Sequential residue replacements in a 68-residue minibinder to an actinomycete AMP-binding protein

The target was an AMP-binding protein from Actinomycetota, of which the sequence shown may be a single domain.

Target sequence: MSGYSEFPWRALYAKGIPHTIEAPFASALDMFKNSSNNNPNNVGIWYFDTPISLSEMDKHSDALACALLARGFKHGDRLAVYMQNLPQFVISMLATWKAGGVMVSVNPMNKERELETLLLDSGARVLVTQEALWEDVARGVVASGNSAVDIVITTNEIDYVVGEVPAILKGSKK

Starting binder sequence: DRDLDVTVFILRDRDEVFAIVIVTDKRTGRRFPELAPLDPDSSDEELRRQALDVAEEALREARAYFAS

All structures and binding outcomes described here were computed; none was measured in an assay.

The first design combined p.Val8Ile, in strand 1 of the binder, with p.Leu52Tyr, in its helix 1. The pair was predicted to improve binding over the starting design and became the incumbent, the best design so far. Residue 8 kept the same contacts after replacement: backbone hydrogen bonds to the target's Thr155 and Asp159, and side-chain packing against Asp159. At position 52, leucine had rested on the target's Leu169; tyrosine kept that contact and added a hydrogen bond to Asp159. The binder's Asp44 lost a hydrogen bond to the target's Trp134. The polar hydroxyl of tyrosine may have suited the edge of this site, but the two replacements were not separated.

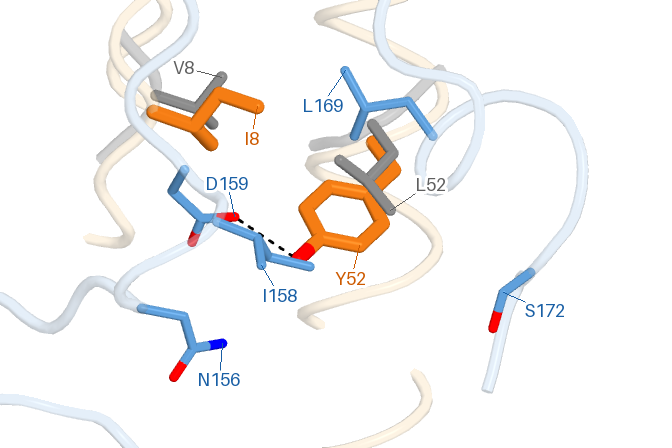
Close-up of p.Val8Ile and p.Leu52Tyr, with the old side chains in gray, the new ones in orange and the target's residues, including Asp159 and Leu169, in blue. Throughout, dashed lines are the polar contacts of just the one model drawn; the discussion ignores those that don't recur across predictions.

The next design carried p.Val6Tyr and p.Phe9Pro, both in strand 1. It was predicted to impair binding severely, and the incumbent was retained. Val6 had paired through its backbone with the target's Val161, and Phe9 had filled a pocket lined by the target's Leu64, Gln88, Ile153 and Thr155. Tyr6 and Pro9 kept only marginal contacts, the binder shifted on the target, and backbone hydrogen bonds from Leu4 and Ile8 disappeared. Proline has no backbone NH to donate and fits poorly within a strand, which may have contributed, although the tyrosine was changed at the same time.

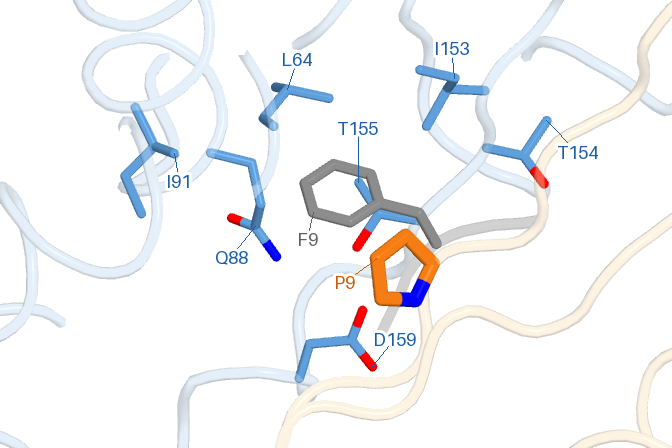
Close-up of p.Phe9Pro, with the target's Leu64, Gln88, Ile153 and Thr155 among the residues drawn.

In p.Asp25Glu, a single replacement near the end of strand 2, predicted binding was essentially unchanged, and the incumbent stood. Asp25 had no steady contact with the target. Glu25 formed a hydrogen bond from its backbone to the target's Lys59, but its side chain gained no lasting partner. The replacement preserved the negative charge, which is consistent with so small an effect.

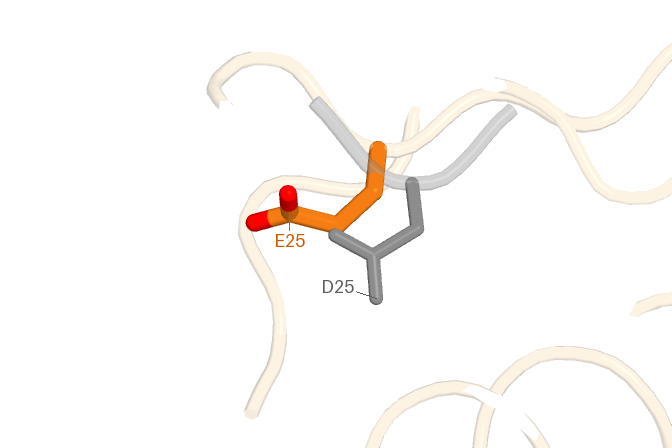
Close-up of p.Asp25Glu, where no target residue is close enough to be drawn.

The replacements p.Ile8Met, in strand 1, and p.Arg49Met, in helix 1, were then tested together. They were predicted to impair binding, and the incumbent was kept. Met8 preserved the backbone hydrogen bond to the target's Thr155 but lost the backbone pairing with Asp159, its side chain now lying against Ile158. Tyr52 also lost its packing against Asp159. Arg49 had made only a slight contact with the target's Lys173, and Met49 made none. Methionine is more flexible than isoleucine and may have held this stretch of strand less firmly, though the pair was not resolved into its parts.

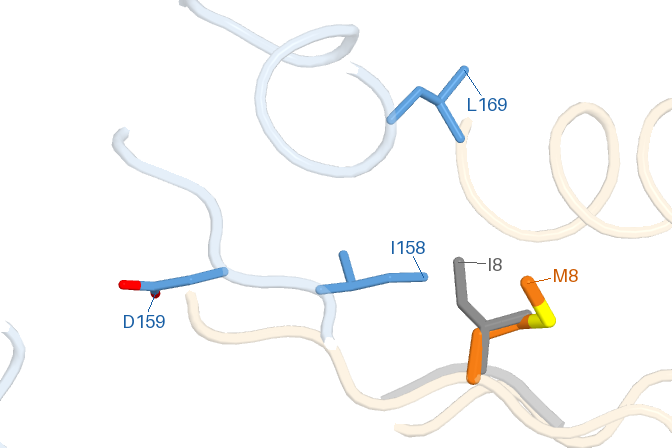
Close-up of p.Ile8Met, with the target's Ile158, Asp159 and Leu169 drawn.

A further design joined p.Thr24Val, in strand 2, to p.Lys26Arg, in the loop that follows. It was predicted to improve binding and replaced the incumbent. Thr24 had packed against the target's Lys59 and His60 and hydrogen-bonded to His60; Val24 kept the packing and gave up the hydrogen bond. Lys26 had lacked a steady contact in the incumbent, whereas Arg26 formed a salt bridge with the target's Glu56 and also lay against Val162. The new pairing of opposite charges offers a plausible reason for the gain, but the contribution of Val24 remained unresolved.

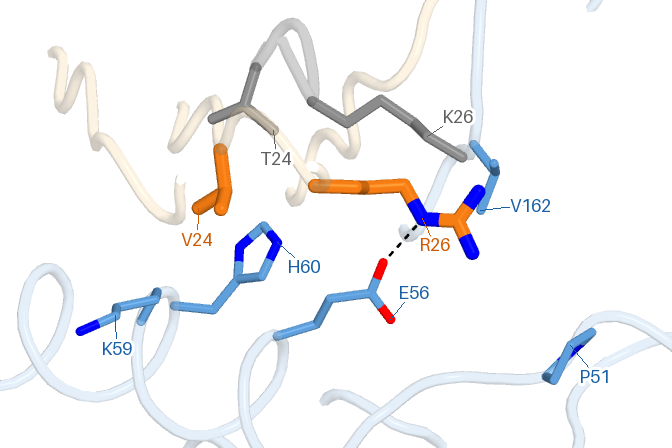
Close-up of p.Thr24Val and p.Lys26Arg, with the target's Pro51, Glu56, Lys59, His60 and Val162 drawn.

The design with p.Leu4Ile, in strand 1, and p.Tyr52Phe, in helix 1, was predicted to bind about as well as the incumbent, which was not displaced. Ile4 retained the backbone pairing with the target's Gly163. Phe52, lacking the tyrosine hydroxyl, lost the hydrogen bond to Asp159 and also the packing against Asp159 and Leu169, resting instead on the target's Ser172. The absence of a predicted penalty suggests that the Tyr52 contacts were not essential, unless Ile4 compensated for their loss.

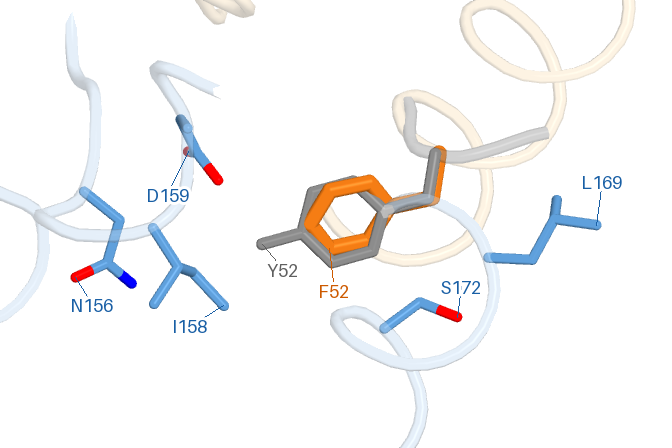
Close-up of p.Tyr52Phe, with the target's Asp159, Leu169 and Ser172 among the residues drawn.

With p.Arg2Glu, in the N-terminal loop, and p.Val24Ile, in strand 2, there was no appreciable change in predicted binding, and the incumbent stayed in place. Arg2 had touched the target's Gly163 and Glu164 only lightly, and Glu2 kept no more than a slight contact with Gly163. Ile24 packed against the target's Lys59 and His60 just as Val24 had. Valine and isoleucine are both branched and hydrophobic, so their similar behavior at this position is unsurprising.

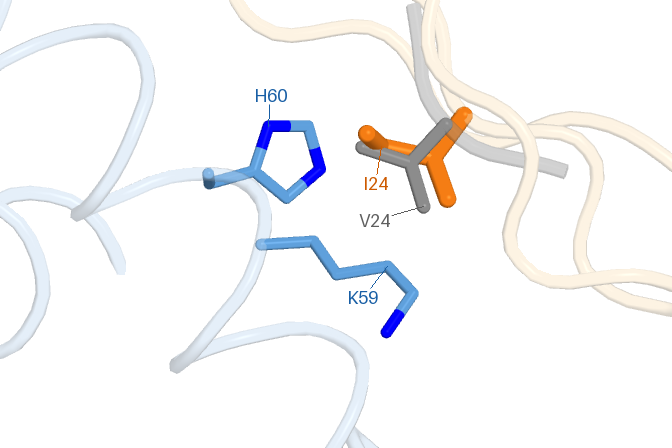
Close-up of p.Val24Ile, with the target's Lys59 and His60 drawn.

Another design paired p.Leu4Phe, in strand 1, with p.Tyr52Asn, in helix 1. Its predicted binding matched that of the incumbent, which was carried on. Phe4 maintained the backbone pairing with the target's Gly163. Asn52 had no steady contact, so the tyrosine's interactions with Asp159 and Leu169 were lost outright. Elsewhere, the binder's Phe9 gained packing against the target's Ile91, while Asp5 lost a hydrogen bond to Tyr160 and Ile22 lost its contact with Leu64. Asparagine is smaller than tyrosine and has no aromatic ring, which fits the lost packing but does not explain why the outcome held steady.

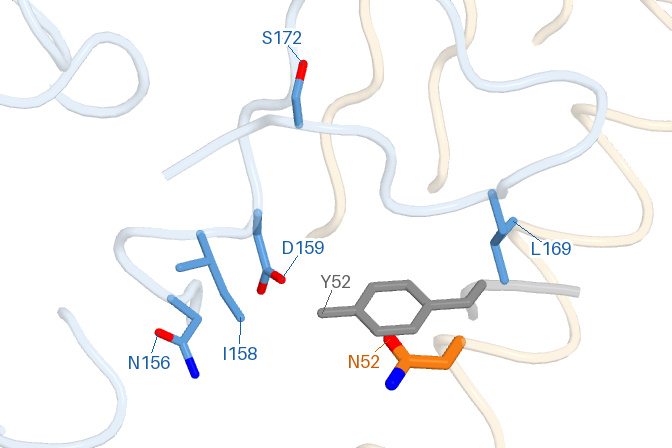
Close-up of p.Tyr52Asn, with the target's Asn156, Ile158, Asp159, Leu169 and Ser172 drawn.

The single replacement p.Leu35Glu, in strand 3, was likewise predicted to leave binding unaltered, and the incumbent remained. Leu35 had grazed the target's Arg71; Glu35 formed a salt bridge with it. At the same time, the binder's Glu16 lost its own salt bridge to Arg71, and Asp5 lost its contacts with the target's Tyr160. One acidic partner for Arg71 had in effect been exchanged for another, which may be why no net gain was predicted.

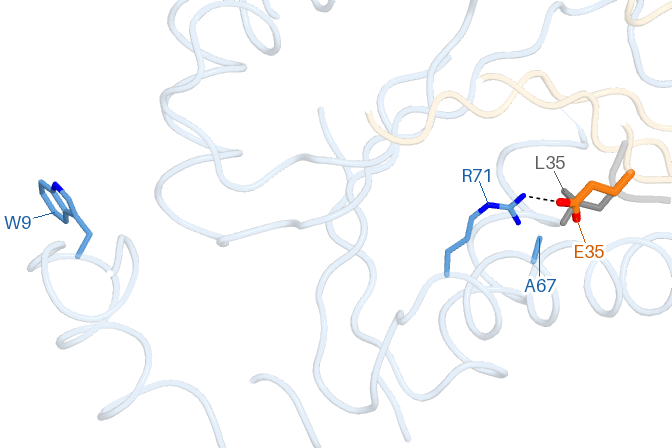
Close-up of p.Leu35Glu, with the target's Trp9, Ala67 and Arg71 drawn.

Two strand 1 positions were altered together in p.Ile8Phe and p.Arg12Thr. The design was predicted to impair binding severely, and the incumbent was retained. Ile8 had made backbone hydrogen bonds to the target's Thr155 and Asp159. Arg12 had packed against Trp134, paired through its backbone with Val152 and hydrogen-bonded to Thr154. No reliable placement of the altered binder was predicted, so its new contacts could not be read. The change brought a bulky aromatic ring to position 8 and a much shorter side chain to position 12; either or both may have been responsible.

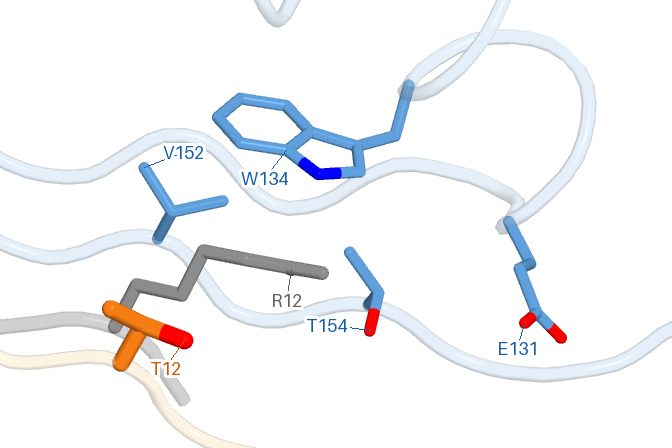
Close-up of p.Arg12Thr, with the target's Glu131, Trp134, Val152 and Thr154 drawn.

The replacements p.Ala36Arg, in strand 3, and p.Arg48Ser, in helix 1, gave a design predicted to be on a par with the incumbent, which was not replaced. Neither Ala36 nor Arg36 had a steady contact with the target. Arg48 had lightly touched the target's Glu131 and Asn156, and the shorter, uncharged Ser48 reached neither. The binder's Arg12 gained a salt bridge with Glu131, which may have offset the loss of positive charge at position 48, while Ile22 lost its contact with Leu64.

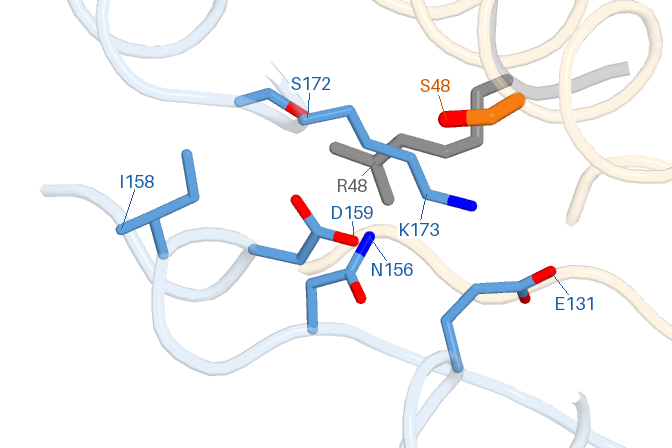
Close-up of p.Arg48Ser, with the target's Glu131, Asn156, Ile158, Asp159, Ser172 and Lys173 drawn.

The design bearing p.Arg12Ile, in strand 1, and p.Pro33Val, in strand 3, showed no meaningful shift in predicted binding, and the incumbent was kept. Ile12 preserved the packing against the target's Trp134 and the backbone pairing with Val152, but lost the hydrogen bond to Thr154. Val33 packed against the target's Ala63, which Pro33 had only brushed, and the binder's Arg31 lost its contact with Lys59. A hydrophobic side chain can still cover a tryptophan, so the arginine's charge did not appear indispensable, at least alongside Val33.

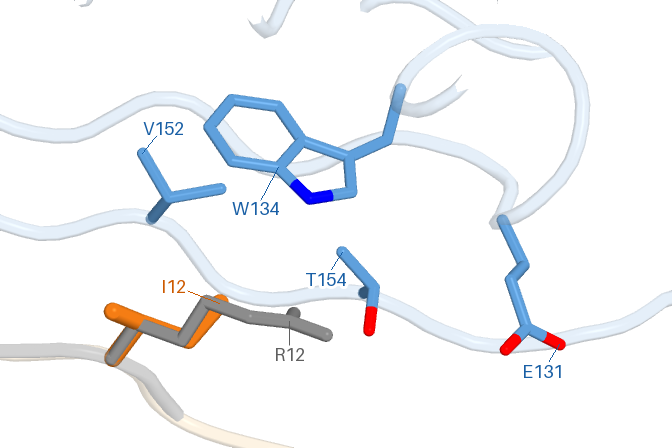
Close-up of p.Arg12Ile, with the target's Glu131, Trp134, Val152 and Thr154 drawn.

In p.Asp5Ser, made alone in strand 1, the replacement was predicted to improve binding, and this design became the incumbent. Asp5 had hydrogen-bonded to the target's Tyr160 and packed against it, but had also sat close to Glu56, which carries the same negative charge. Ser5 kept the packing against Tyr160 and hydrogen-bonded to both Glu56 and His60. The binder's Arg26 also gained a hydrogen bond to the backbone of the target's Pro51. Relief of the repulsion between two acids is a likely reason for the gain.

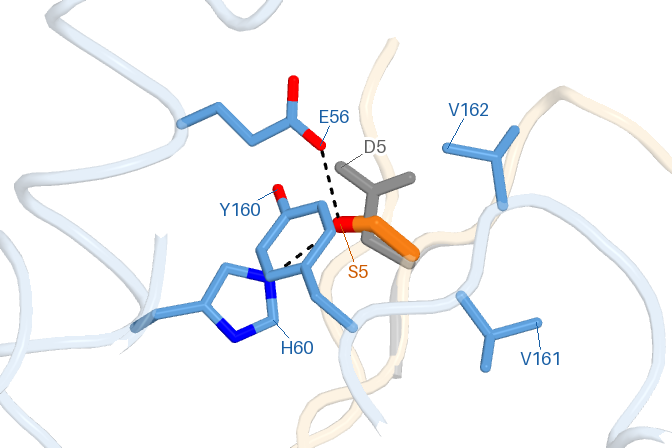
Close-up of p.Asp5Ser, with the target's Glu56, His60, Tyr160, Val161 and Val162 drawn.

The combination of p.Ser5Asn, in strand 1, and p.Phe18Glu, in strand 2, was predicted to impair binding, leaving the incumbent in place. Asn5 made more contacts than Ser5, with hydrogen bonds to the target's Glu56, His60 and Tyr160. Phe18 had packed against the target's Arg71, and Glu18 formed a salt bridge with it instead. However, packing was lost elsewhere: Thr7 from Tyr160, Ile22 from Leu64 and Pro33 from Trp9. The loss of hydrophobic surface at position 18 may have mattered, but the contacts at the two altered positions do not by themselves account for the result.

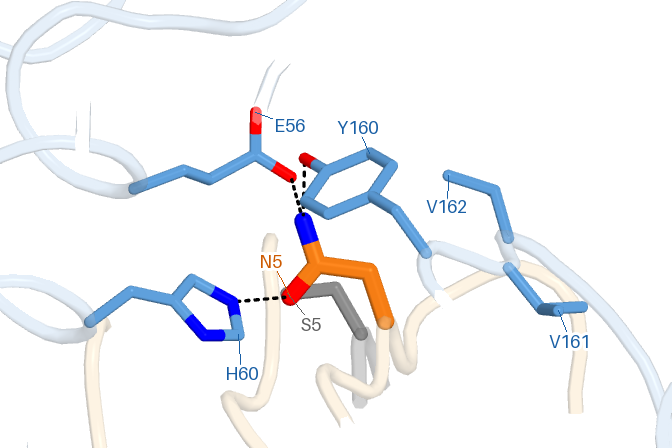
Close-up of p.Ser5Asn, with the target's Glu56, His60, Tyr160, Val161 and Val162 drawn.

For p.Arg30Gln, in strand 3, predicted binding was again indistinguishable from that of the incumbent, which was retained. Neither Arg30 nor Gln30 had a steady contact with the target. The binder's Asp13 and Pro33 lost packing against Arg71 and Trp9, respectively, without a predicted cost. A side chain with no steady partner would be expected to have little influence.

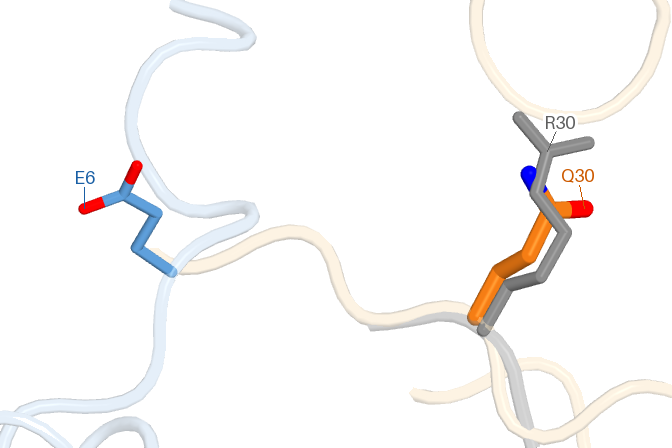
Close-up of p.Arg30Gln, with the target's Glu6 drawn.

The best design overall was therefore the one completed by p.Asp5Ser, which also carried p.Val8Ile, p.Leu52Tyr, p.Thr24Val and p.Lys26Arg. Relative to the starting design, it was predicted to improve binding by a large margin.

Final binder sequence: DRDLSVTIFILRDRDEVFAIVIVVDRRTGRRFPELAPLDPDSSDEELRRQAYDVAEEALREARAYFAS

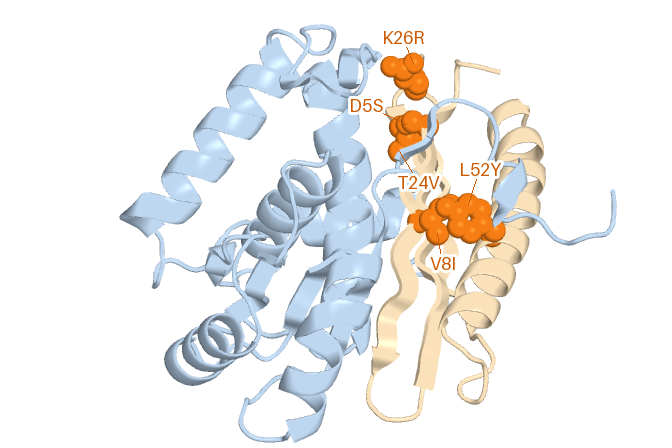
The whole final complex, with the target in pale blue, the binder in pale orange and the side chains that differ from the start shown as orange spheres.

Taken together, the predictions favored a binder whose strand 1 pairs along the target's segment from Val152 to Gly163. Leu4, Val6, Ile8, Ile10 and Arg12 supplied the backbone hydrogen bonds. Position 4 accepted leucine, isoleucine or phenylalanine, each of which kept its backbone pairing. At position 8, a branched aliphatic residue was favored; the designs with methionine or phenylalanine fared worse, though each carried a second replacement. Position 9 called for a large hydrophobic side chain in the pocket around the target's Leu64 and Ile153, and proline there is best avoided, with the caution that it was tested only beside Tyr6. Position 12 tolerated arginine or isoleucine, both of which covered Trp134; threonine appeared only in a failed pair.

Charge mattered around the target's Glu56. The clearest single lesson was that a small, neutral, polar serine at position 5 was favored over an acid, and an arginine at position 26 was well placed to pair with Glu56. The target's Arg71 was already served by the binder's Asp13 and Glu16, and another acid at position 35 brought no predicted gain. Phe18 packed against the same arginine and is better kept, although its replacement was tested only together with Asn5. Position 24, against Lys59 and His60, suited valine or isoleucine.

Tyr52 reached Asp159 and Leu169 in the final model, yet phenylalanine and asparagine were tolerated there in paired designs, so its importance remains doubtful. Positions 25 and 30 had little predicted influence. The predictions thus favor protecting the pairing of strand 1 and its hydrophobic contacts, placing positive or neutral polar groups near Glu56, and avoiding acids beside it.